Design review of an antibody Fv against a heavy-metal-associated domain

The starting design was an antibody Fv set against a helix and the adjoining loop and strand of its target, a heavy-metal-associated domain-containing protein from Pseudomonadota. All structures and binding changes described here were predicted by a computational model, and none was measured.

Target sequence: MTDGAENKVTLKVEGMTCGHCVGRVQKALDAAPGVISAKVDLDSGTAEISYGAETDIAKLAEIVTESGYPAQAA

Starting design: VH: QVQLLESGGGLVQPGGSLRLSCAASGFTFSDYGLSWVRQAPGKGLEWVSGIFPGGGSPYYADSVKGRFTISRDNSKNTLYLQMNSLRAEDTAVYYCARGSEGSLSLSSSGYWGQGTLVTVSS VL: QSVLTQPPSASGTPGQRVTISCSGSSSKFASRYISWYQQLPGTAPKLLIYKNNERPSGVPDRFSGSKSGTSASLAISGLQSEDEADYYCSALDVSTMTVVFGGGTKLTVL

This is the structural model for those sequences.
């Protein structure tokens, strides 16, 4: 039984230097299974992600890394 | 047609240096992650180093950290591996490898060169 | 750095199905993508499977991949004599951004 808690993670994302880099990461997360919402921020170099049971932090980090931008949980 | 061509291998004494090159063609070079993977005679594959397309830092296996430097020159479509302080255990065929279609990561390498042999021996 | 463990050898006869396992030494591999490579003698490795179960263009569908927990499998159905090769699994360790290969499995077609 879940208590309605939403899973959240902030990833540190390397190498985002411009708006279209942000767009690539955002698009990868928007298409990812289990992602409820994602906010990619250029200035802080982070992605804030809300996600469900179909995914986990390690898989999300790999999805962002697969888009060309190494990512790790903060 | 994707092509990767390694060069620069040869015989070198322990403590010596060598620079490998990988000439690439048939794809937009700056868009893909690139790796060096080596295979000692009769042994398995060992990843050596890689570099991501998105301006990220280069990464190295512990066995070569501090001795090897990966770099790329996007204007020449060429990946390099500068190998310093070479040891007998660095003897291997060195392959250049590029990410697979739809993956810009180092986690999968869809295209490989033919390899170049580095022999470190007295 | 994490270790990927493969059996050193496997065998089968033509027409049969063979599986090759790849297991991680750490629970951190539970959510990681696994790739599989074929290496024929004297040649460069060839990518067979990426992202656990996806095939690059040109790889026949008799090669398939699966992953459950910290274990992954490469399956080869309709085994052929030209499948005799070394097979490697591989993963990116996201905590270090370094790549690990398994020790390899020599497949013999009897």
């Amino acid at each position: 039984m879940t208590d309605g808690a939403e899973n959240k993670v902030t990833l540190k994302v390397e190498g985002m230097t411009c708006g279209h880099c942000v767009g690539r990461v955002q698009k990868a997360l928007d298409a990812a299974p289990g992602v409820i919402s994602a906010k990619v921020d250029l200035d802080s170099g982070t992605a804030e992600i809300s996600y469900g049971a179909e995914t986990d932090i390690a898989k999300l980090a790999e999805i962002v890394t697969e888009s060309g931008y190494p990512a790790q949980a903060a | 047609q994707v092509q990767l061509l390694e060069s620069g291998g040869g015989l070198v004494q322990p403590g010596g240096s060598l620079r490998l090159s990988c000439a690439a063609s048939g794809f937009t070079f700056s868009d893909y992650g690139l790796s060096w993977v080596r295979q000692a005679p009769g042994k398995g594959l060992e990843w050596v180093s890689g570099i991501f397309p998105g301006g990220g830092s280069p990464y190295y296996a512990d066995s070569v950290k501090g001795r090897f430097t990966i770099s790329r020159d996007n204007s020449k479509n060429t990946l390099y591996l500068q190998m310093n302080s070479l040891r007998a255990e660095d003897t291997a065929v060195y392959y250049c490898a590029r990410g697979s279609e739809g993956s810009l990561s180092l986690s999968s390498s869809g295209y490989w060169g033919q390899g170049t042999l580095v022999t470190v021996s007295s | 750095q994490s270790v990927l463990t493969q059996p050193p050898s496997a065998s089968g006869t033509p027409g049969q199905r063979v599986t090759i396992s790849c297991s991680g030494s750490s629970s951190k591999f539970a959510s990681r993508y696994i790739s599989w490579y074929q290496q024929l003698p004297g040649t460069a490795p060839k990518l067979l499977i990426y992202k656990n179960n996806e095939r690059p263009s040109g790889v026949p569908d008799r090669f398939s991949g699966s992953k459950s927990g910290t274990s992954a499998s490469l399956a080869i159905s309709g085994l052929q004599s030209e499948d005799e090769a070394d097979y490697y699994c591989s993963a990116l360790d996201v905590s270090t951004m370094t790549v690990v290969f398994g020790g390899g499995t020599k497949l013999t077609v009897l």

Numbering is sequential along each chain; binder residues carry VH or VL, and all others belong to the target. CDR-H3 gathered around the target's helical Glu66, hydrogen bonding to it through VH Ser103, VH Ser107 and the backbone of VH Leu104. VH Phe52 and VL Met97 lay against Thr65 and Pro70. CDR-L1 covered the helix from Ala58 to Glu66, while CDR-L3 made backbone hydrogen bonds to Gln72. Each trial was built on and compared with the reference, the best design so far.

Trial 1 made VL S31D/L92F. VL Ser31 had rested against Ala58 and Lys59, and VL Leu92 had grazed Thr65. The pair ranked worse and gave no reliable pose. Added negative charge near Asp56 or a bulkier ring could have been responsible, but the edits were not separated.

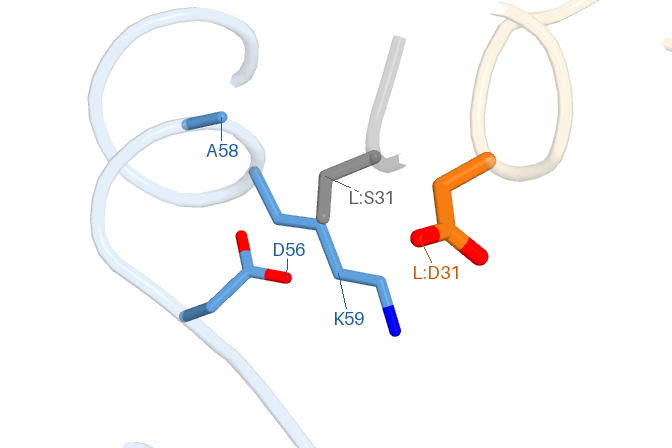
VL S31D near Asp56, Ala58 and Lys59, with the old side chain gray, the new one orange and target residues blue. The close-ups each come from a single predicted structure, whose polar contacts are dashed; the description keeps to bonds found in a majority of the models.

Trial 2, VH F52L, replaced the ring lying on Thr65, Gly68 and Pro70. It was computed to be unfavorable, and the binder's placement became uncertain. Branched leucine probably covered this patch less well than a flat aromatic face.

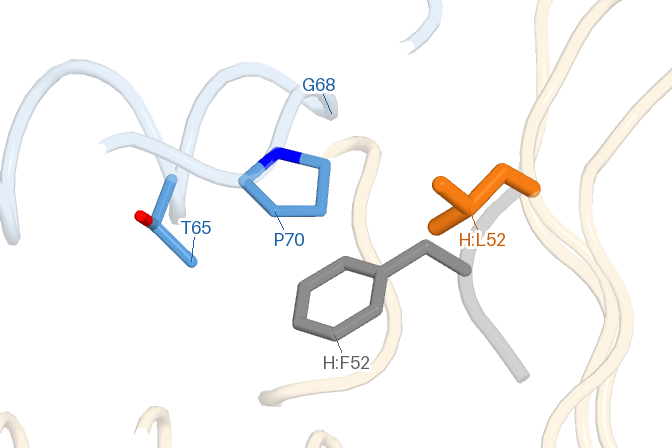
VH F52L beside target Thr65, Gly68 and Pro70.

In trial 3, VH S30G/S103L changed a serine with no stable target contact and another that hydrogen bonded to Glu66. The design ranked about the same and was not kept. VH Leu103 only brushed Glu66, and packing of VL Ser31 on Ala58 and VL Lys51 on Glu66 disappeared. A new backbone bond from VH Ser105 to Glu66, with VL Leu92 settling against Thr65, may have offset those losses.

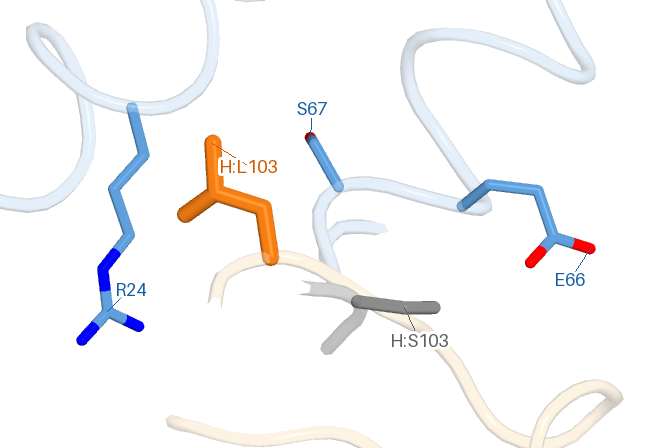
VH S103L near target Arg24, Glu66 and Ser67, with the old binder laid onto the new pose.

Trial 4 combined VH Y59H with VL R32L. The tyrosine had hydrogen bonded to Glu14, and the arginine had lightly touched Glu62. This combination ranked worse, with no dependable pose. Histidine may have been too short to reach Glu14, although losing the arginine could also have mattered.

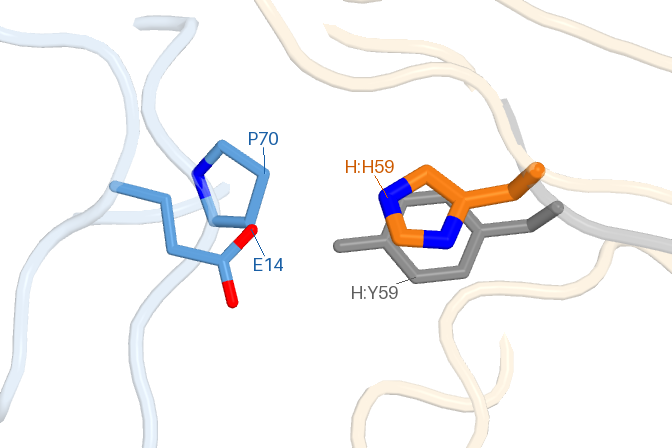
VH Y59H with target Glu14 and Pro70.

Trial 5 put valine in place of the phenylalanine over Thr65, Gly68 and Pro70, as VH F52V. The edit was computed to be unfavorable and left the complex poorly defined. Like leucine, valine kept the position hydrophobic, suggesting that the ring's size or shape mattered.

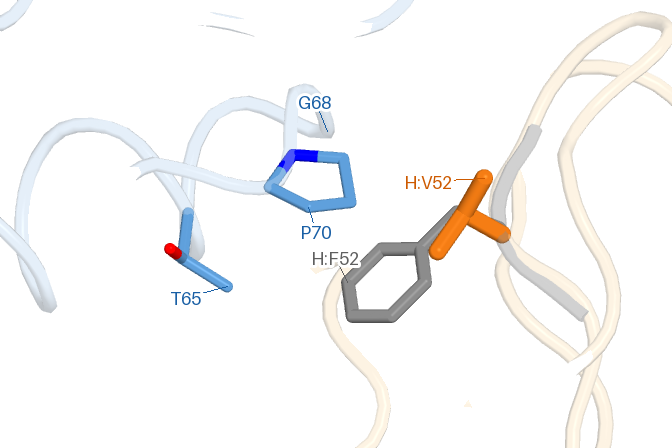
VH F52V laid onto the earlier pose, by target Thr65, Gly68 and Pro70.

Trial 6, VH S105G, removed a small side chain that sat against Glu66. It ranked better and became the reference. VH Gly105 formed a backbone-to-backbone hydrogen bond with Glu66. Glycine's small size and conformational freedom probably let the loop's main chain fit more closely against the end of the helix.

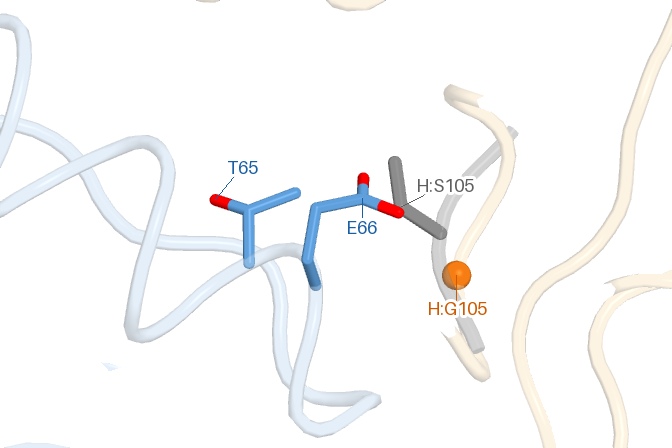
VH S105G next to target Thr65 and Glu66.

Trial 7 exchanged that backbone-bonded glycine for aspartate, VH G105D. The result ranked far worse, and no pose could be trusted. The likely costs were crowding and a negative charge beside Glu66.

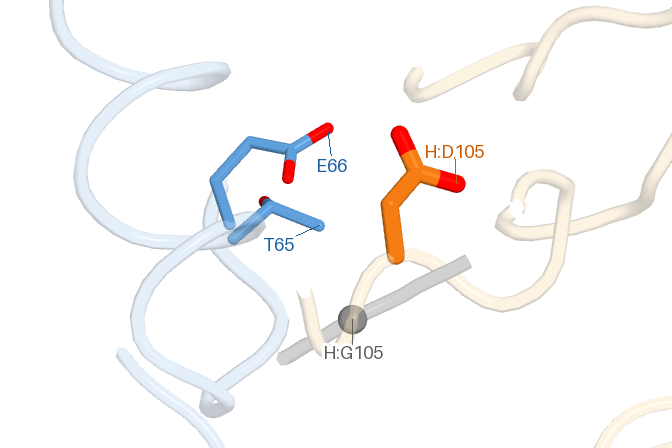
VH G105D next to target Thr65 and Glu66.

In trial 8, VH G105N placed a neutral amide at the same Glu66 contact. It was computed to be strongly unfavorable, again without a reliable pose. Charge alone therefore seemed an insufficient explanation. Serine, aspartate and asparagine all trailed glycine, pointing to limited room or a backbone shape that suited glycine.

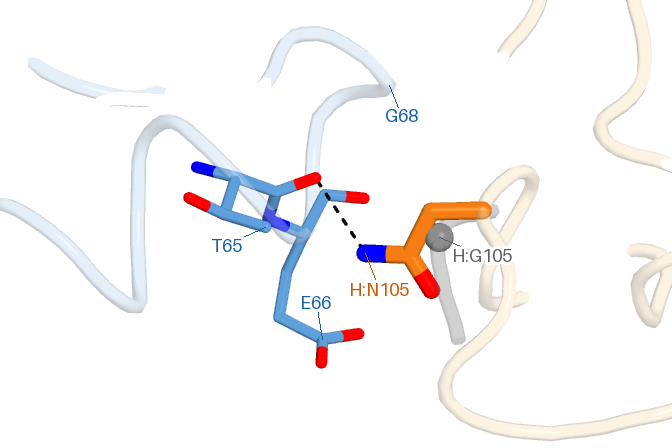
VH G105N among target Thr65, Glu66 and Gly68.

Trial 9 made VH P53R, where proline had leaned on Gly68. The edit was computed to be favorable and joined VH S105G in the reference. VH Arg53 lay along Gly68 and Tyr69 and hydrogen bonded to Tyr69, while VL Ser31 gained a backbone hydrogen bond to Lys59. The longer reach apparently outweighed any repulsion from the target's nearby Arg24.

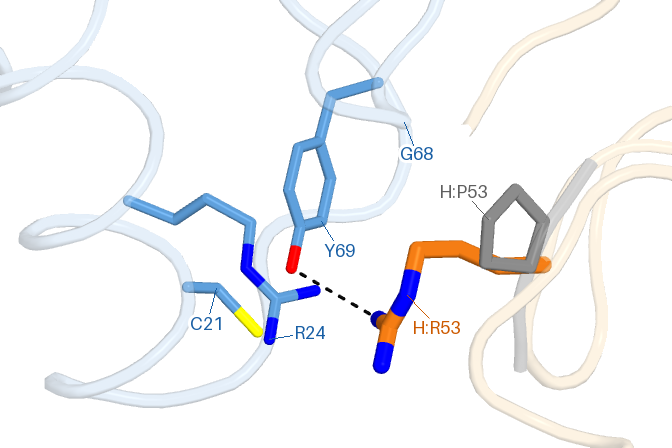
VH P53R with target Cys21, Arg24, Gly68 and Tyr69.

Trial 10, VH L106G, stripped the side chain from a residue with a backbone hydrogen bond to Glu66. It ranked worse. The glycine scarcely met Glu66, and packing was lost between VH Leu104 and Arg24 and between VH Ser107 and Glu66. Consecutive glycines may have left the loop too flexible to hold its neighbors in place.

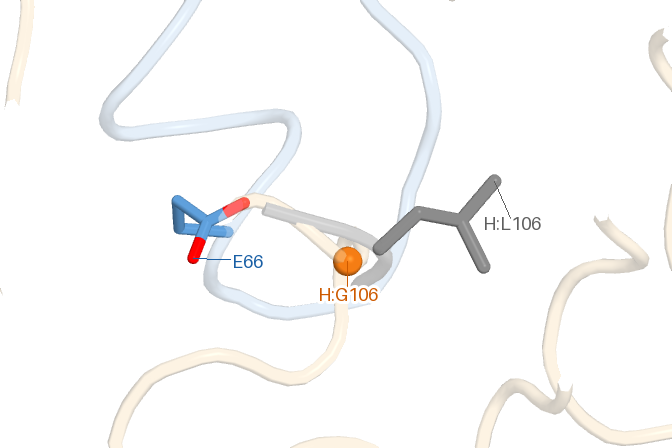
VH L106G beside target Glu66.

Trial 11 introduced VH F52D at the ring that now covered Thr65 and Pro70. This ranked far worse, and the binder could not be placed with confidence. Beyond losing the ring, it probably paid for pulling a charged group out of water onto an uncharged patch.

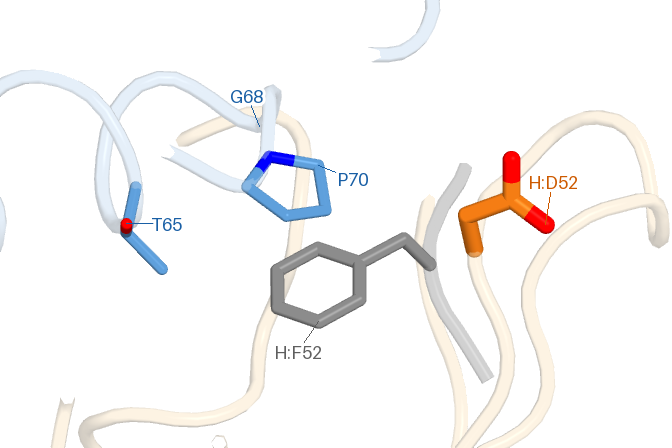
VH F52D laid onto the earlier pose, by target Thr65, Gly68 and Pro70.

Trial 12 paired VH G105N with VL R32H. In this reference the glycine only skimmed Thr65, Glu66 and Gly68, as the arginine did Lys59 and Glu62. The pair was computed to be strongly unfavorable and yielded no clear pose. The asparagine had been costly alone and may have sufficed here, leaving the histidine's effect unknown.

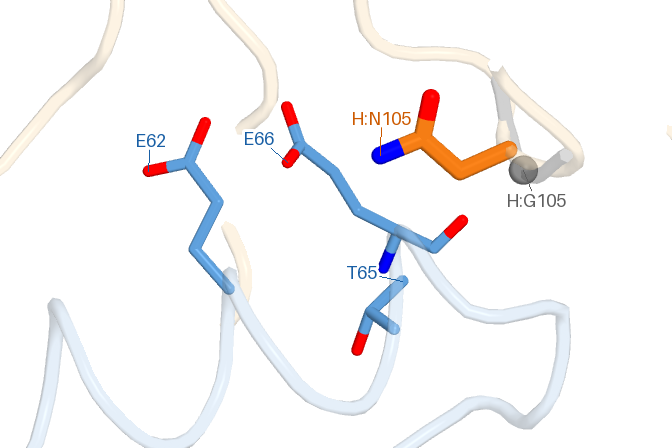
VH G105N near target Glu62, Thr65 and Glu66.

Trial 13 made VH L106Y/S108R. The leucine had held a backbone hydrogen bond to Glu66, which the serine only just reached. The design ranked better, and both edits were carried forward. VH Arg108 formed a salt bridge with Glu62 and lay against Glu66, whereas VH Tyr106 made only faint contact with Glu66. VH Gly105 regained its backbone bond, VL Leu92 met Glu62 and VL Val94 met Ala58. In exchange, Glu66 lost its hydrogen bond with VH Ser103 and its backbone bond and packing with VH Ser107. A positive charge on this acidic helix face was a plausible source of the gain, but neither edit was tested alone.

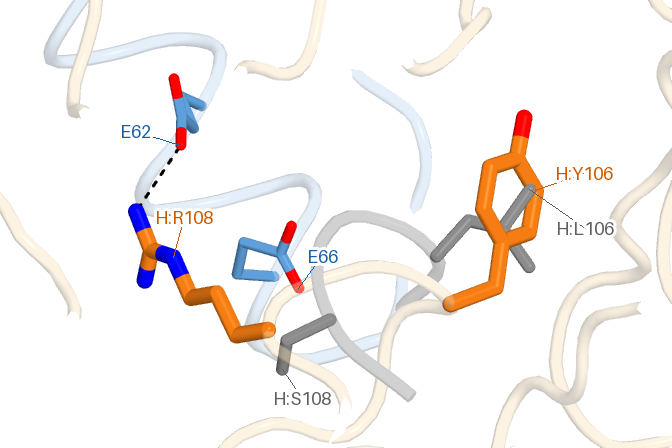
VH L106Y/S108R with target Glu62 and Glu66.

Trial 14, VL R32Q, changed an arginine that by then had no persistent target contact. It ranked far worse and left the pose uncertain. Direct contacts did not explain this. The arginine may have supported CDR-L1's shape or supplied longer-range attraction to the acidic helix.

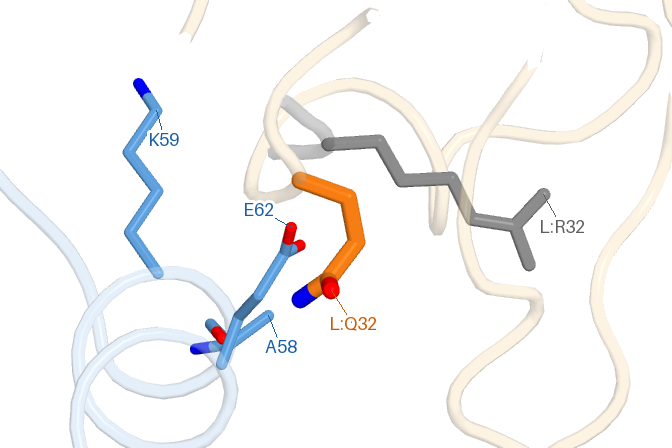
VL R32Q laid onto the earlier pose, near target Ala58, Lys59 and Glu62.

Trial 15, VL R32Q/Y33F, repeated that edit and removed the hydroxyl from a tyrosine resting on Lys59 and Glu62. Together they were computed to be strongly unfavorable. VL Gln32 grazed Ala28, Ile63, Glu66 and Ser67, while VL Phe33 bonded backbone to backbone with Glu66 and lay against it and Gly68. These partners suggested that the binder had shifted across the target. Since the glutamine alone had been so costly, the hydroxyl's value remained unclear.

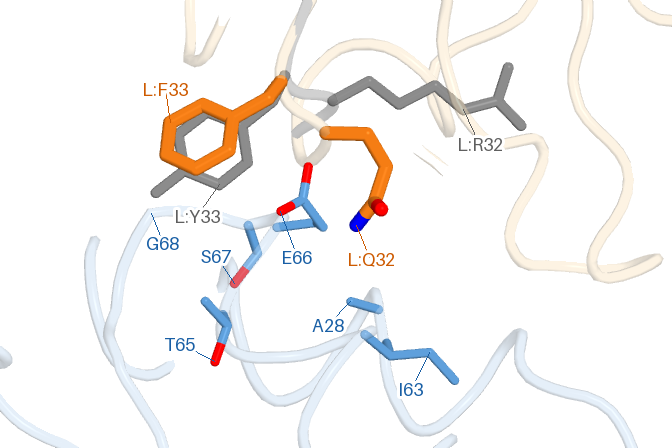
VL R32Q/Y33F near target Ala28, Ile63, Glu66, Ser67 and Gly68, with the old binder laid onto the new pose.

Trial 16 made VH L104F/S107N. The leucine had nestled against Arg24 and Ser67 with its backbone bonded to Glu66, and the serine had also hydrogen bonded to Glu66. The variant ranked far worse. Neither new residue kept a stable target contact. Larger side chains probably displaced the loop, though either edit could have been responsible.

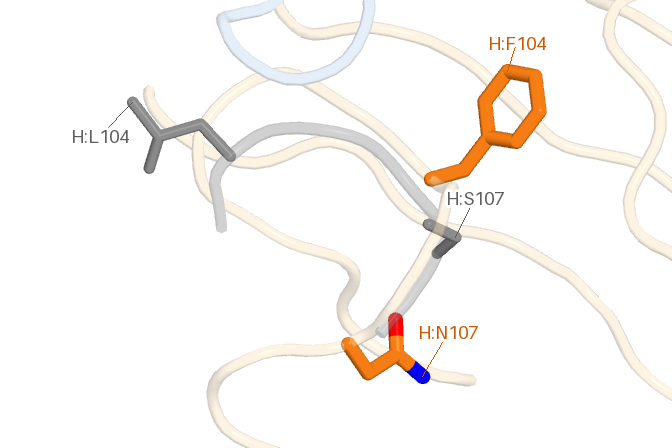
VH L104F/S107N, with the old binder laid onto the new pose and no target residue close enough to draw.

The best design was the reference from trial 13, carrying VH P53R/S105G/L106Y/S108R and an unchanged VL. It ranked far better than the start, and its interface was predicted with confidence.

Final design: VH: QVQLLESGGGLVQPGGSLRLSCAASGFTFSDYGLSWVRQAPGKGLEWVSGIFRGGGSPYYADSVKGRFTISRDNSKNTLYLQMNSLRAEDTAVYYCARGSEGSLGYSRSGYWGQGTLVTVSS VL: QSVLTQPPSASGTPGQRVTISCSGSSSKFASRYISWYQQLPGTAPKLLIYKNNERPSGVPDRFSGSKSGTSASLAISGLQSEDEADYYCSALDVSTMTVVFGGGTKLTVL

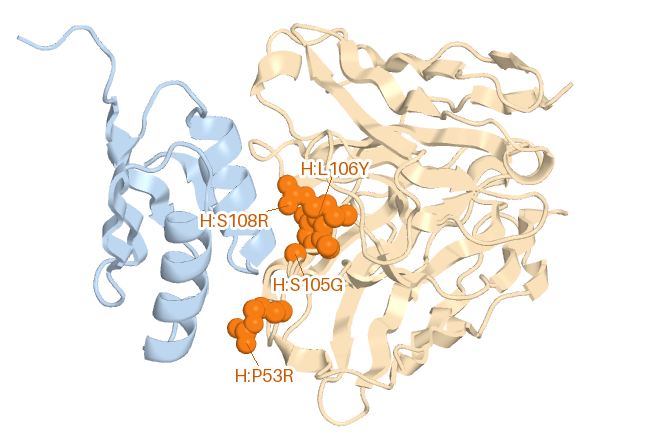
The whole final complex, with the target pale blue, the binder pale orange and side chains that differ from the start as orange spheres.

Overall, the predictions favored a CDR-H3 fitted closely around the target's Glu66, with backbone hydrogen bonds from VH Leu104 and VH Gly105 and a small polar partner in VH Ser107. They favored VH Arg108 facing Glu62, tested only alongside VH Tyr106. Thr65 and Pro70 were best served by aromatic VH Phe52, with VL Met97 on the same patch, and Gly68 and Tyr69 by the long VH Arg53. The salt bridge from VH Asp31 to Arg24 and the backbone bonds from VL Val94 and VL Ser95 to Gln72 also featured, though no edit probed them. The predictions disfavored smaller or acidic replacements for VH Phe52, every side chain tried at VH position 105, glycine at VH position 106, and enlarging VH Leu104 and VH Ser107 together. They also favored keeping VL Arg32, despite how little it touched the target.